Mutating a minibinder against a bacterial DUF924 protein

Target, a bacterial DUF924 domain-containing protein: MQPDDILHFWFEGSGPQKWYNGGDAFDADIRTRFELFCTEAAALIKRTSHHDWEASPEAALALIVALDQFPRNMYRDTKGAFAFDAWALMIARRAVDKGFDLKTSQDRRAFYYMPYMHSEDLAMQDECVRLVDMRLEDENTLFHAKEHRKLIARFGRFPYRNTILERLNGADETAYLDGKGYRP

Starting minibinder: MELTKEDKEAVKKHREELSELFYEYLHKKGLKLASPDSRPPPSVPYIDFNQFLLKMKDYIKELEKR

Predicted complex (target, then binder):
């Protein structure tokens, strides 16, 4: 497995249409190609806190996609979708600290920030909004960053994950989920 | 088509108002958000905020005058 196998697949072979509308066939293709790499990378990072792909912008971006995006396809609607998020965030924070996002094109850069956006930690949500606002020319990503932060500021967690994660809704979360508010 | 630099500055100044209008538009049209965090079912139509802002270009021009 090389970083470019992931980058070519995700950015050149797939793109936004498949990311948001790829269906079961796309999910299965990701699982067939990348599941072994993702689970081995997650286990290595859990054990050692590091991965060799942190050494360059391209390799770090591929690793972030593998830990943050691919589980959402492979383990859709299960706890597994979020299981690697903490490690994806740790890798993303180091990559951003090294300036790797600034060396990456606008069309790919947002994926350094997705692990921040997916965090239930308000400080990481604040950082997501700051990075996206300062470094990315995309109003849609900024809109979603701000909406995610609002949920964490209000509830301390994402209410729409509660059922999947077997967390009981609070009364205020139930009222929110029954309403017309942000539900990605 | 793209928003001008002036349009982008107007969006920044009025983002909360435009976000509220976006939710109203989604509700009226029965549309779902296109989000990096979740993926709607294929049978559900969706729009992203950039696409919405392009539809609102004339309204954004009026905001620039405020």
């Amino acid at each position: 497995m090389q970083p470019d196998d992931i980058l070519h697949f995700w950015f050149e072979g797939s793109g936004p249409q498949k990311w948001y509308n790829g269906g079961d066939a796309f999910d299965a293709d990701i699982r067939t190609r990348f599941e072994l790499f993702c689970t081995e990378a997650a286990a290595l990072i859990k054990r050692t806190s590091h991965h060799d792909w942190e050494a360059s912008p391209e390799a770090a971006l591929a690793l972030i996609v593998a830990l943050d995006q691919f589980p959402r396809n492979m383990y859709r609607d299960t706890k597994g979708a979020f299981a690697f998020d903490a490690w994806a965030l740790m890798i993303a924070r180091r990559a951003v600290d090294k300036g790797f996002d600034l060396k990456t094109s606008q069309d790919r850069r947002a994926f350094y920030y997705m692990p921040y956006m997916h965090s239930e930690d308000l400080a990481m949500q604040d950082e997501c909004v700051r990075l996206v606002d300062m470094r990315l020319e995309d109003e849609n990503t900024l809109f979603h960053a701000k909406e995610h932060r609002k949920l964490i500021a209000r509830f301390g967690r994402f209410p729409y994950r509660n059922t999947i994660l077997e967390r009981l809704n609070g009364a205020d979360e139930t009222a929110y989920l029954d309403g017309k508010g942000y539900r990605p | 088509m793209e928003l001008t630099k002036e349009d982008k500055e107007a969006v920044k100044k009025h983002r909360e108002e435009l976000s509220e209008l976006f939710y109203e538009y989604l509700h009226k049209k029965g549309l779902k958000l296109a989000s990096p965090d979740s993926r709607p079912p294929p049978s559900v139509p969706y729009i992203d905020f950039n696409q919405f802002l392009l539809k609102m270009k004339d309204y954004i021009k009026e905001l620039e005058k405020r």

All structures and binding effects described here were computed, and none was measured.

1. The first design was R15H+Y23F+P42G. R15 formed a salt bridge with target E139, Y23 hydrogen-bonded to target E147, and P42 grazed target N21. Predicted affinity fell sharply, with no reliable bound structure, so the starting sequence remained the current lead. Losing the salt bridge may have mattered, but the three mutations were not separated.

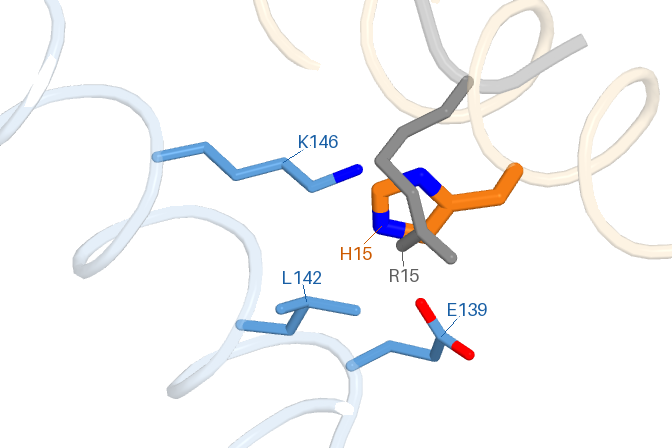
R15H overlaid on the earlier pose by target E139, L142 and K146, with the old side chain gray, the new one orange and target residues blue. These views use one predicted model apiece and draw its polar contacts as dashes; only those that persist from model to model count as bonds in the text.

2. H27N replaced a histidine that rested against target K180 and hydrogen-bonded to it. Predicted binding was essentially unchanged, and the mutation was not kept. Asparagine preserved the hydrogen bond, suggesting that the ring added little.

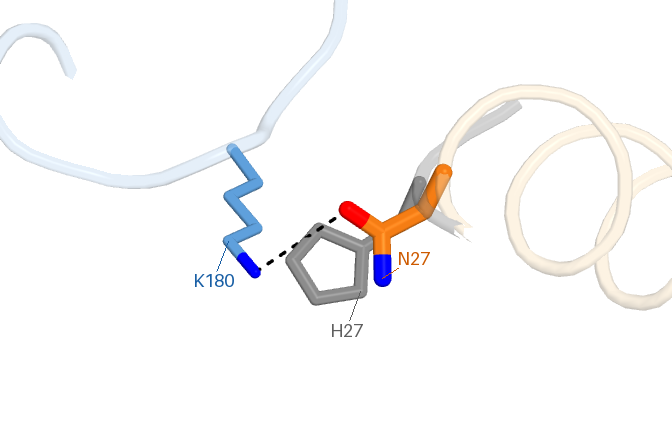
H27N beside target K180.

3. F22N+N50V changed a ring lying against target F143 and an amide that hydrogen-bonded to target D138 and the backbone of E139 and N140. It was predicted to bind far more weakly and was discarded. No trustworthy pose emerged. Asparagine lacks the aromatic surface and valine's side chain cannot hydrogen-bond, so either could be responsible.

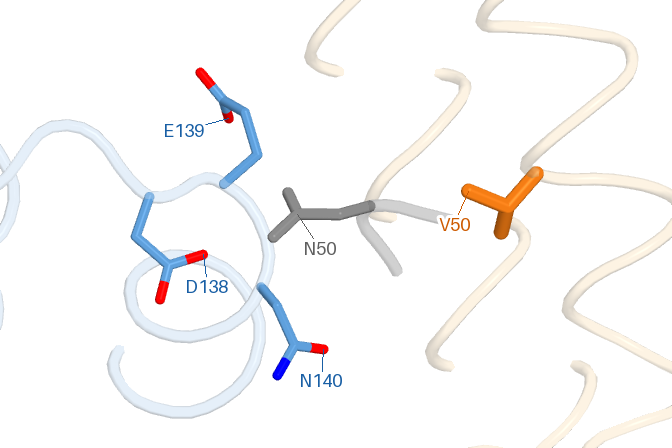
N50V overlaid on the earlier pose, with target D138, E139 and N140.

4. Y23I+H27K altered the tyrosine contacting target F143, E147 and Y182, along with the histidine at target K180. Predicted affinity rose, making this the current lead. I23 kept only the F143 contact, K27 brushed target G179 and K180, and binder P40 reached target Y20. Both old hydrogen bonds were apparently dispensable, though the contacts do not clearly explain the gain.

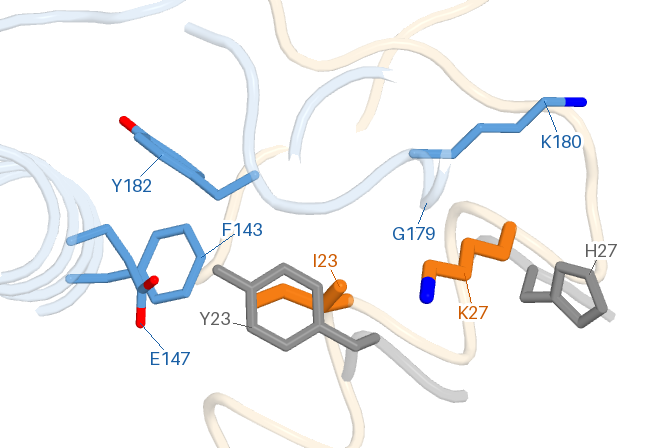
Y23I and H27K with target F143, E147, G179, K180 and Y182.

5. Next came A34G+D37L+Q51E. In the current lead, A34 touched target Y20, D37 formed salt bridges with target R72 and R161, and Q51 had no consistent partner. The predicted effect was positive, and all three were carried forward. The binder repositioned, placing L37 against target W19, Q69, F111 and M114, while G34 made only glancing contacts and E51 none that lasted. Covering that largely hydrophobic patch plausibly outweighed the salt bridges, although D37L was not tried alone.

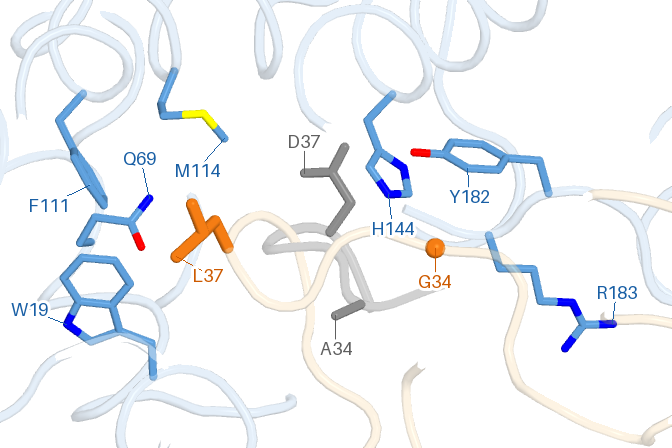
D37L and A34G, with the old binder overlaid on the new pose, near target W19, Q69, F111, M114 and H144.

6. V44E put a charge at a loop position with no persistent target contact. Predicted affinity held about level, and the current lead stayed. Glutamate found no partner either, probably explaining the tolerance.

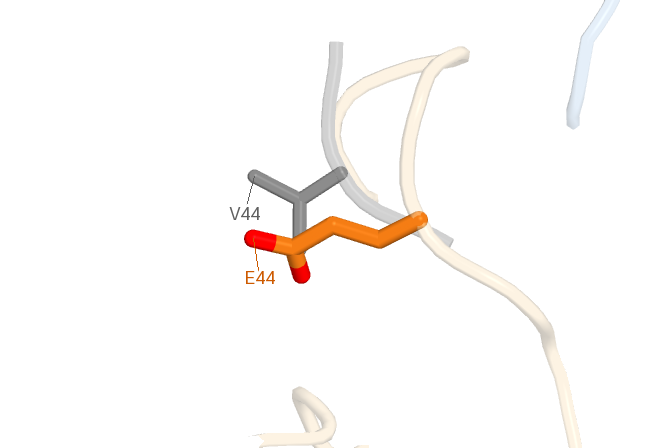
V44E, with no target residue close enough to draw.

7. F22Q+N50Q+L53V changed the residues meeting target F143, D138 and E139, respectively. This was predicted to impair binding severely and was dropped. The complex could not be modelled with confidence. As in design 3, positions 22 and 50 changed together, so the ring, the amide's exact reach or, here, the leucine's bulk could have been needed.

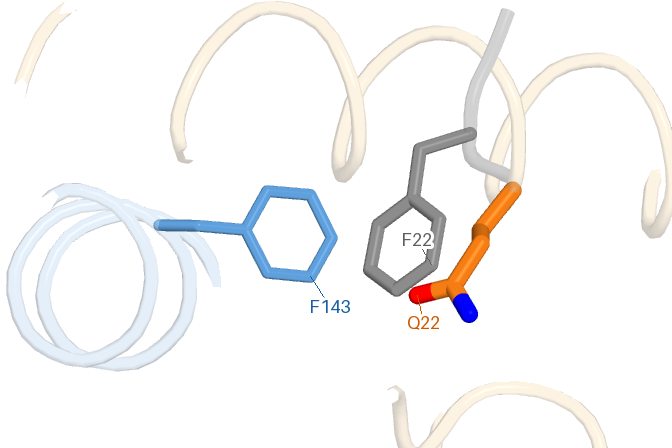
F22Q overlaid on the earlier pose beside target F143.

8. G34S+S38L enlarged two loop residues. G34 skimmed target H144 and Y182 through P184, while S38 hydrogen-bonded to target H118, H148 and, through its backbone, R72. The design was predicted to bind more weakly and was set aside. S34 held no contact, L38 only grazed target R76, and binder L33 lost its backbone hydrogen bond to target R183. Larger side chains may have displaced the loop.

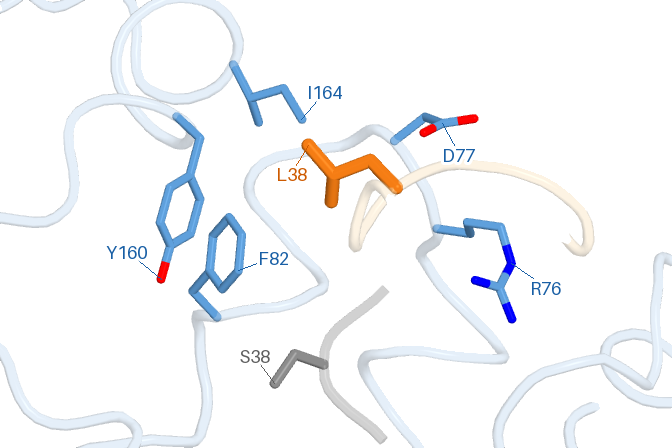
S38L, with the old binder overlaid on the new pose, near target R76, D77, F82, Y160 and I164.

9. In L33M+R39Q, the leucine had shared a backbone hydrogen bond with target R183, and the arginine had lightly touched target Y160 and P184. Predicted affinity fell, so neither was kept. The binder moved, M33 lay against target H144 and Y182 without that bond, and Q39 remained peripheral. Leucine may seat this loop better than flexible methionine.

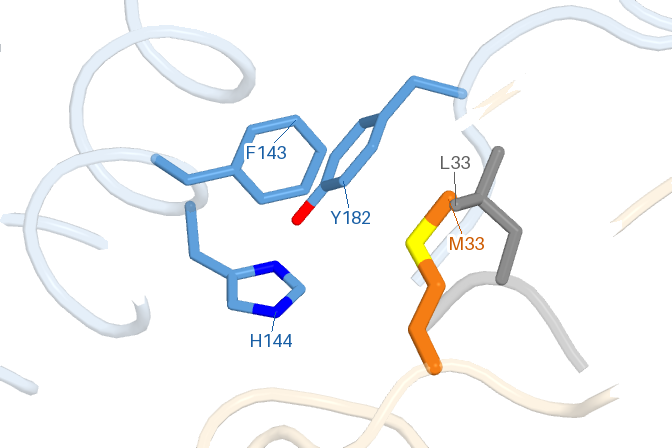
L33M, with the old binder overlaid on the new pose, beside target F143, H144 and Y182.

10. L33H changed that same leucine, bonded to the backbone of target R183, on its own. The predicted effect was negative, and leucine stayed. H33 touched target H144, Y182 and P184 and still hydrogen-bonded to the R183 backbone. These contacts do not explain the decline, but both substitutions are consistent with a preference for leucine's branched, nonpolar shape.

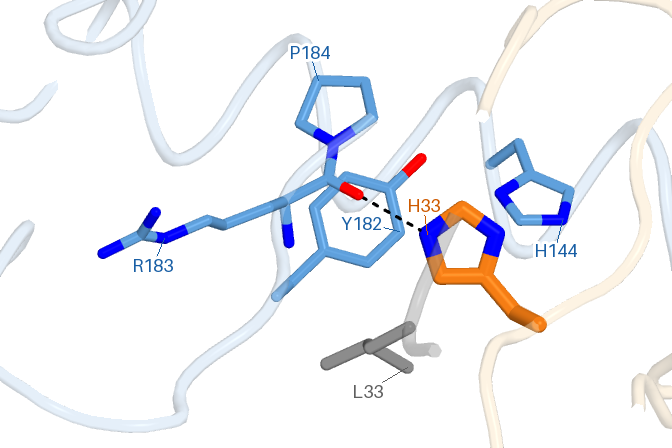
L33H, with the old binder overlaid on the new pose, among target H144, Y182, R183 and P184.

11. S19E+P36F replaced a serine against target F143 and a proline against target Y20. Predicted affinity dropped steeply, and the pair was rejected. E19 gained a salt bridge to target K146, but the binder shifted, F36 scarcely reached target H144, and binder V11 left target E139. Proline may have been holding the loop in shape, or position 19 may need a small residue.

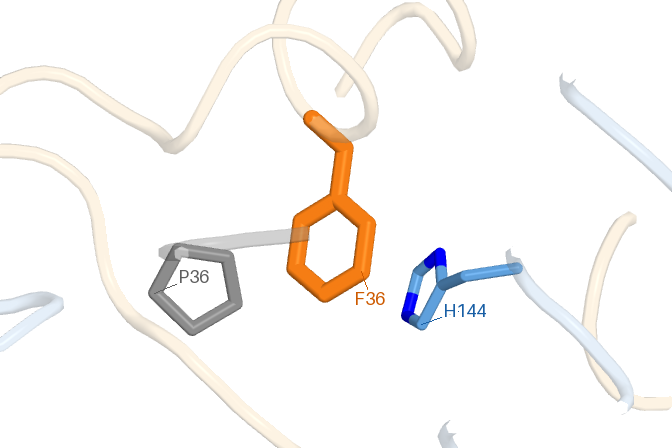
P36F, with the old binder overlaid on the new pose, near target H144.

12. V11L+F22W+D48N changed residues resting on target E139, F143 and N140, respectively. It was predicted to bind much more weakly, leaving the current lead in place. All three replacements kept their partners, so the contacts offer no clear explanation. Extra bulk at 11 or 22, or the lost charge at 48, might have been responsible.

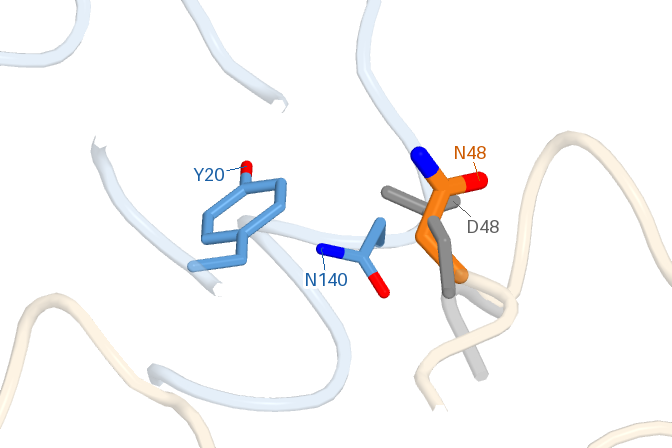
D48N with target Y20 and N140.

13. S19K+L37I revisited the serine at target F143 and the leucine at target W19, Q69, F111 and M114. It was predicted to impair binding greatly and went no further. The binder settled differently, with K19 near the like-charged target K150 and I37 touching only target M114 and M117. Repulsion or isoleucine's earlier branching could have contributed. Since E19 also appeared in a poor design, size may matter more than charge there.

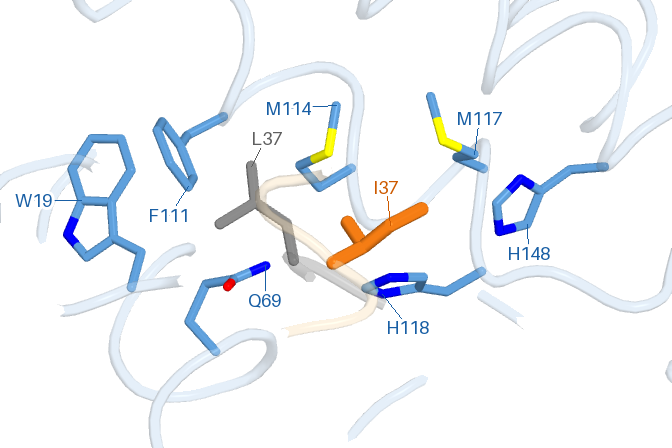
L37I with target W19, Q69, F111, M114 and M117.

14. P42A replaced a loop proline that only brushed target R76. It was predicted to improve binding and became the current lead. A42 had no lasting contact, but the binder rearranged: P36 moved from target Y20 to M114 and T141, R15 gained a salt bridge to target D133, and L33 gave up its bond to target R183. The benefit was probably indirect, with a freer backbone letting the loop fit better.

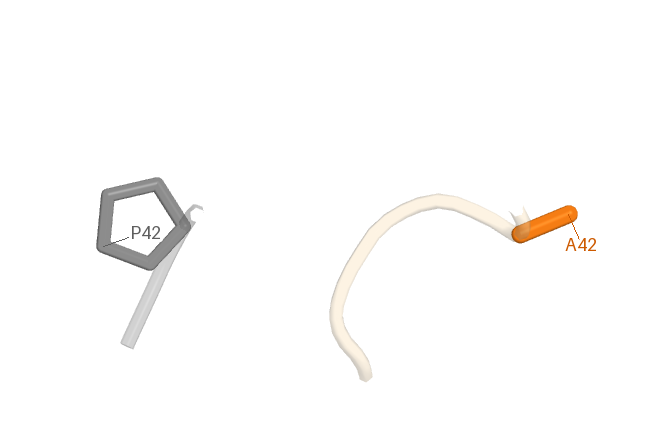
P42A, with the old binder overlaid on the new pose and no target residue close enough to draw.

15. E16D+S38I shortened a glutamate salt-bridged to target K150 and enlarged the serine now lying against target W19 and Y20. The predicted effect was strongly negative, so neither was adopted. D16 lost the bridge, presumably for lack of reach. I38 kept its partners, but binder R39 and P41 lost theirs, target P16 and Y20, suggesting crowding in the loop.

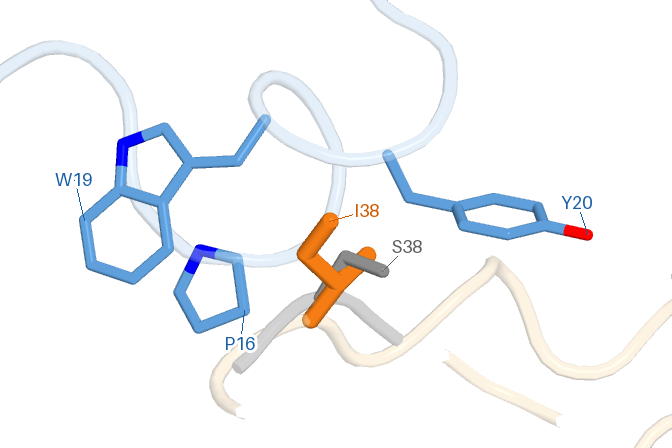
S38I with target P16, W19 and Y20.

16. V11T+L37Q introduced polar groups where valine met target E139 and leucine met target W19, A110, F111 and M114. Predicted affinity fell a long way, and the current lead stood. The binder shifted, T11 only skimmed E139, and Q37 left the patch for faint contacts with target H118, H148 and P184. An amide probably suits that greasy surface poorly, though V11T may share the blame.

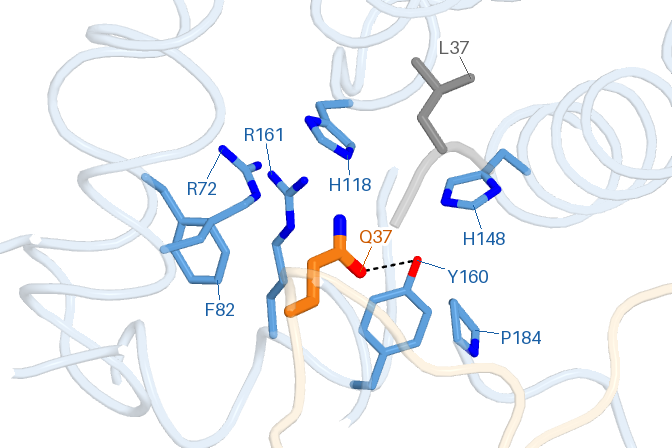
L37Q, with the old binder overlaid on the new pose, near target H118, H148 and P184.

The best overall was design 14, carrying Y23I+H27K+A34G+D37L+P42A+Q51E. It had a confidently modelled interface and was predicted to bind far more tightly than the start.

Final sequence: MELTKEDKEAVKKHREELSELFIEYLKKKGLKLGSPLSRPPASVPYIDFNEFLLKMKDYIKELEKR

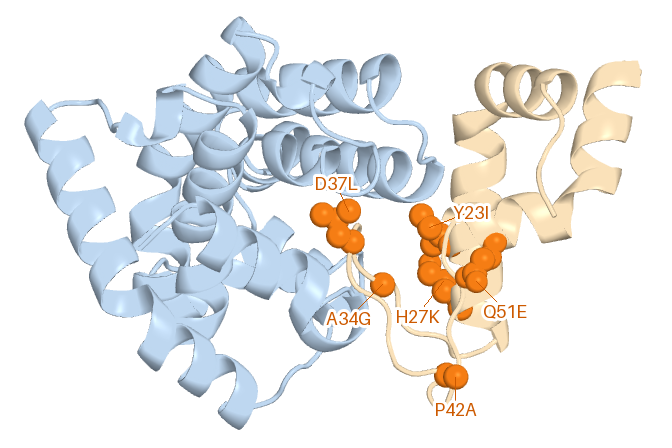
The final complex, with the target pale blue, the binder pale orange and side chains that differ from the start as orange spheres.

For this target, the predictions favor nonpolar coverage of two surfaces. Binder F22, I23, L33 and F49 surround target F143, alongside the small S19. In the loop, L37 sits against target W19, A110, F111 and M114, with P36 beside it on target M114, M117 and T141. Polar contacts complete the modelled interface: binder R15 pairs with target D133 and E139, E16 reaches target K150, and N50 hydrogen-bonds to target D138 and the adjoining backbone. Binder V11 and L53 flank target E139, and D48 meets target N140.

The predictions also favor leucine at binder position 33 and alanine over proline at 42, while 27 and 44 tolerated the changes tried. They argue against long charged residues at 19, bulk at 38, shortening E16, and replacing F22, P36, L37 or N50. Those warnings all come from combined mutations, so each is tentative for any single position.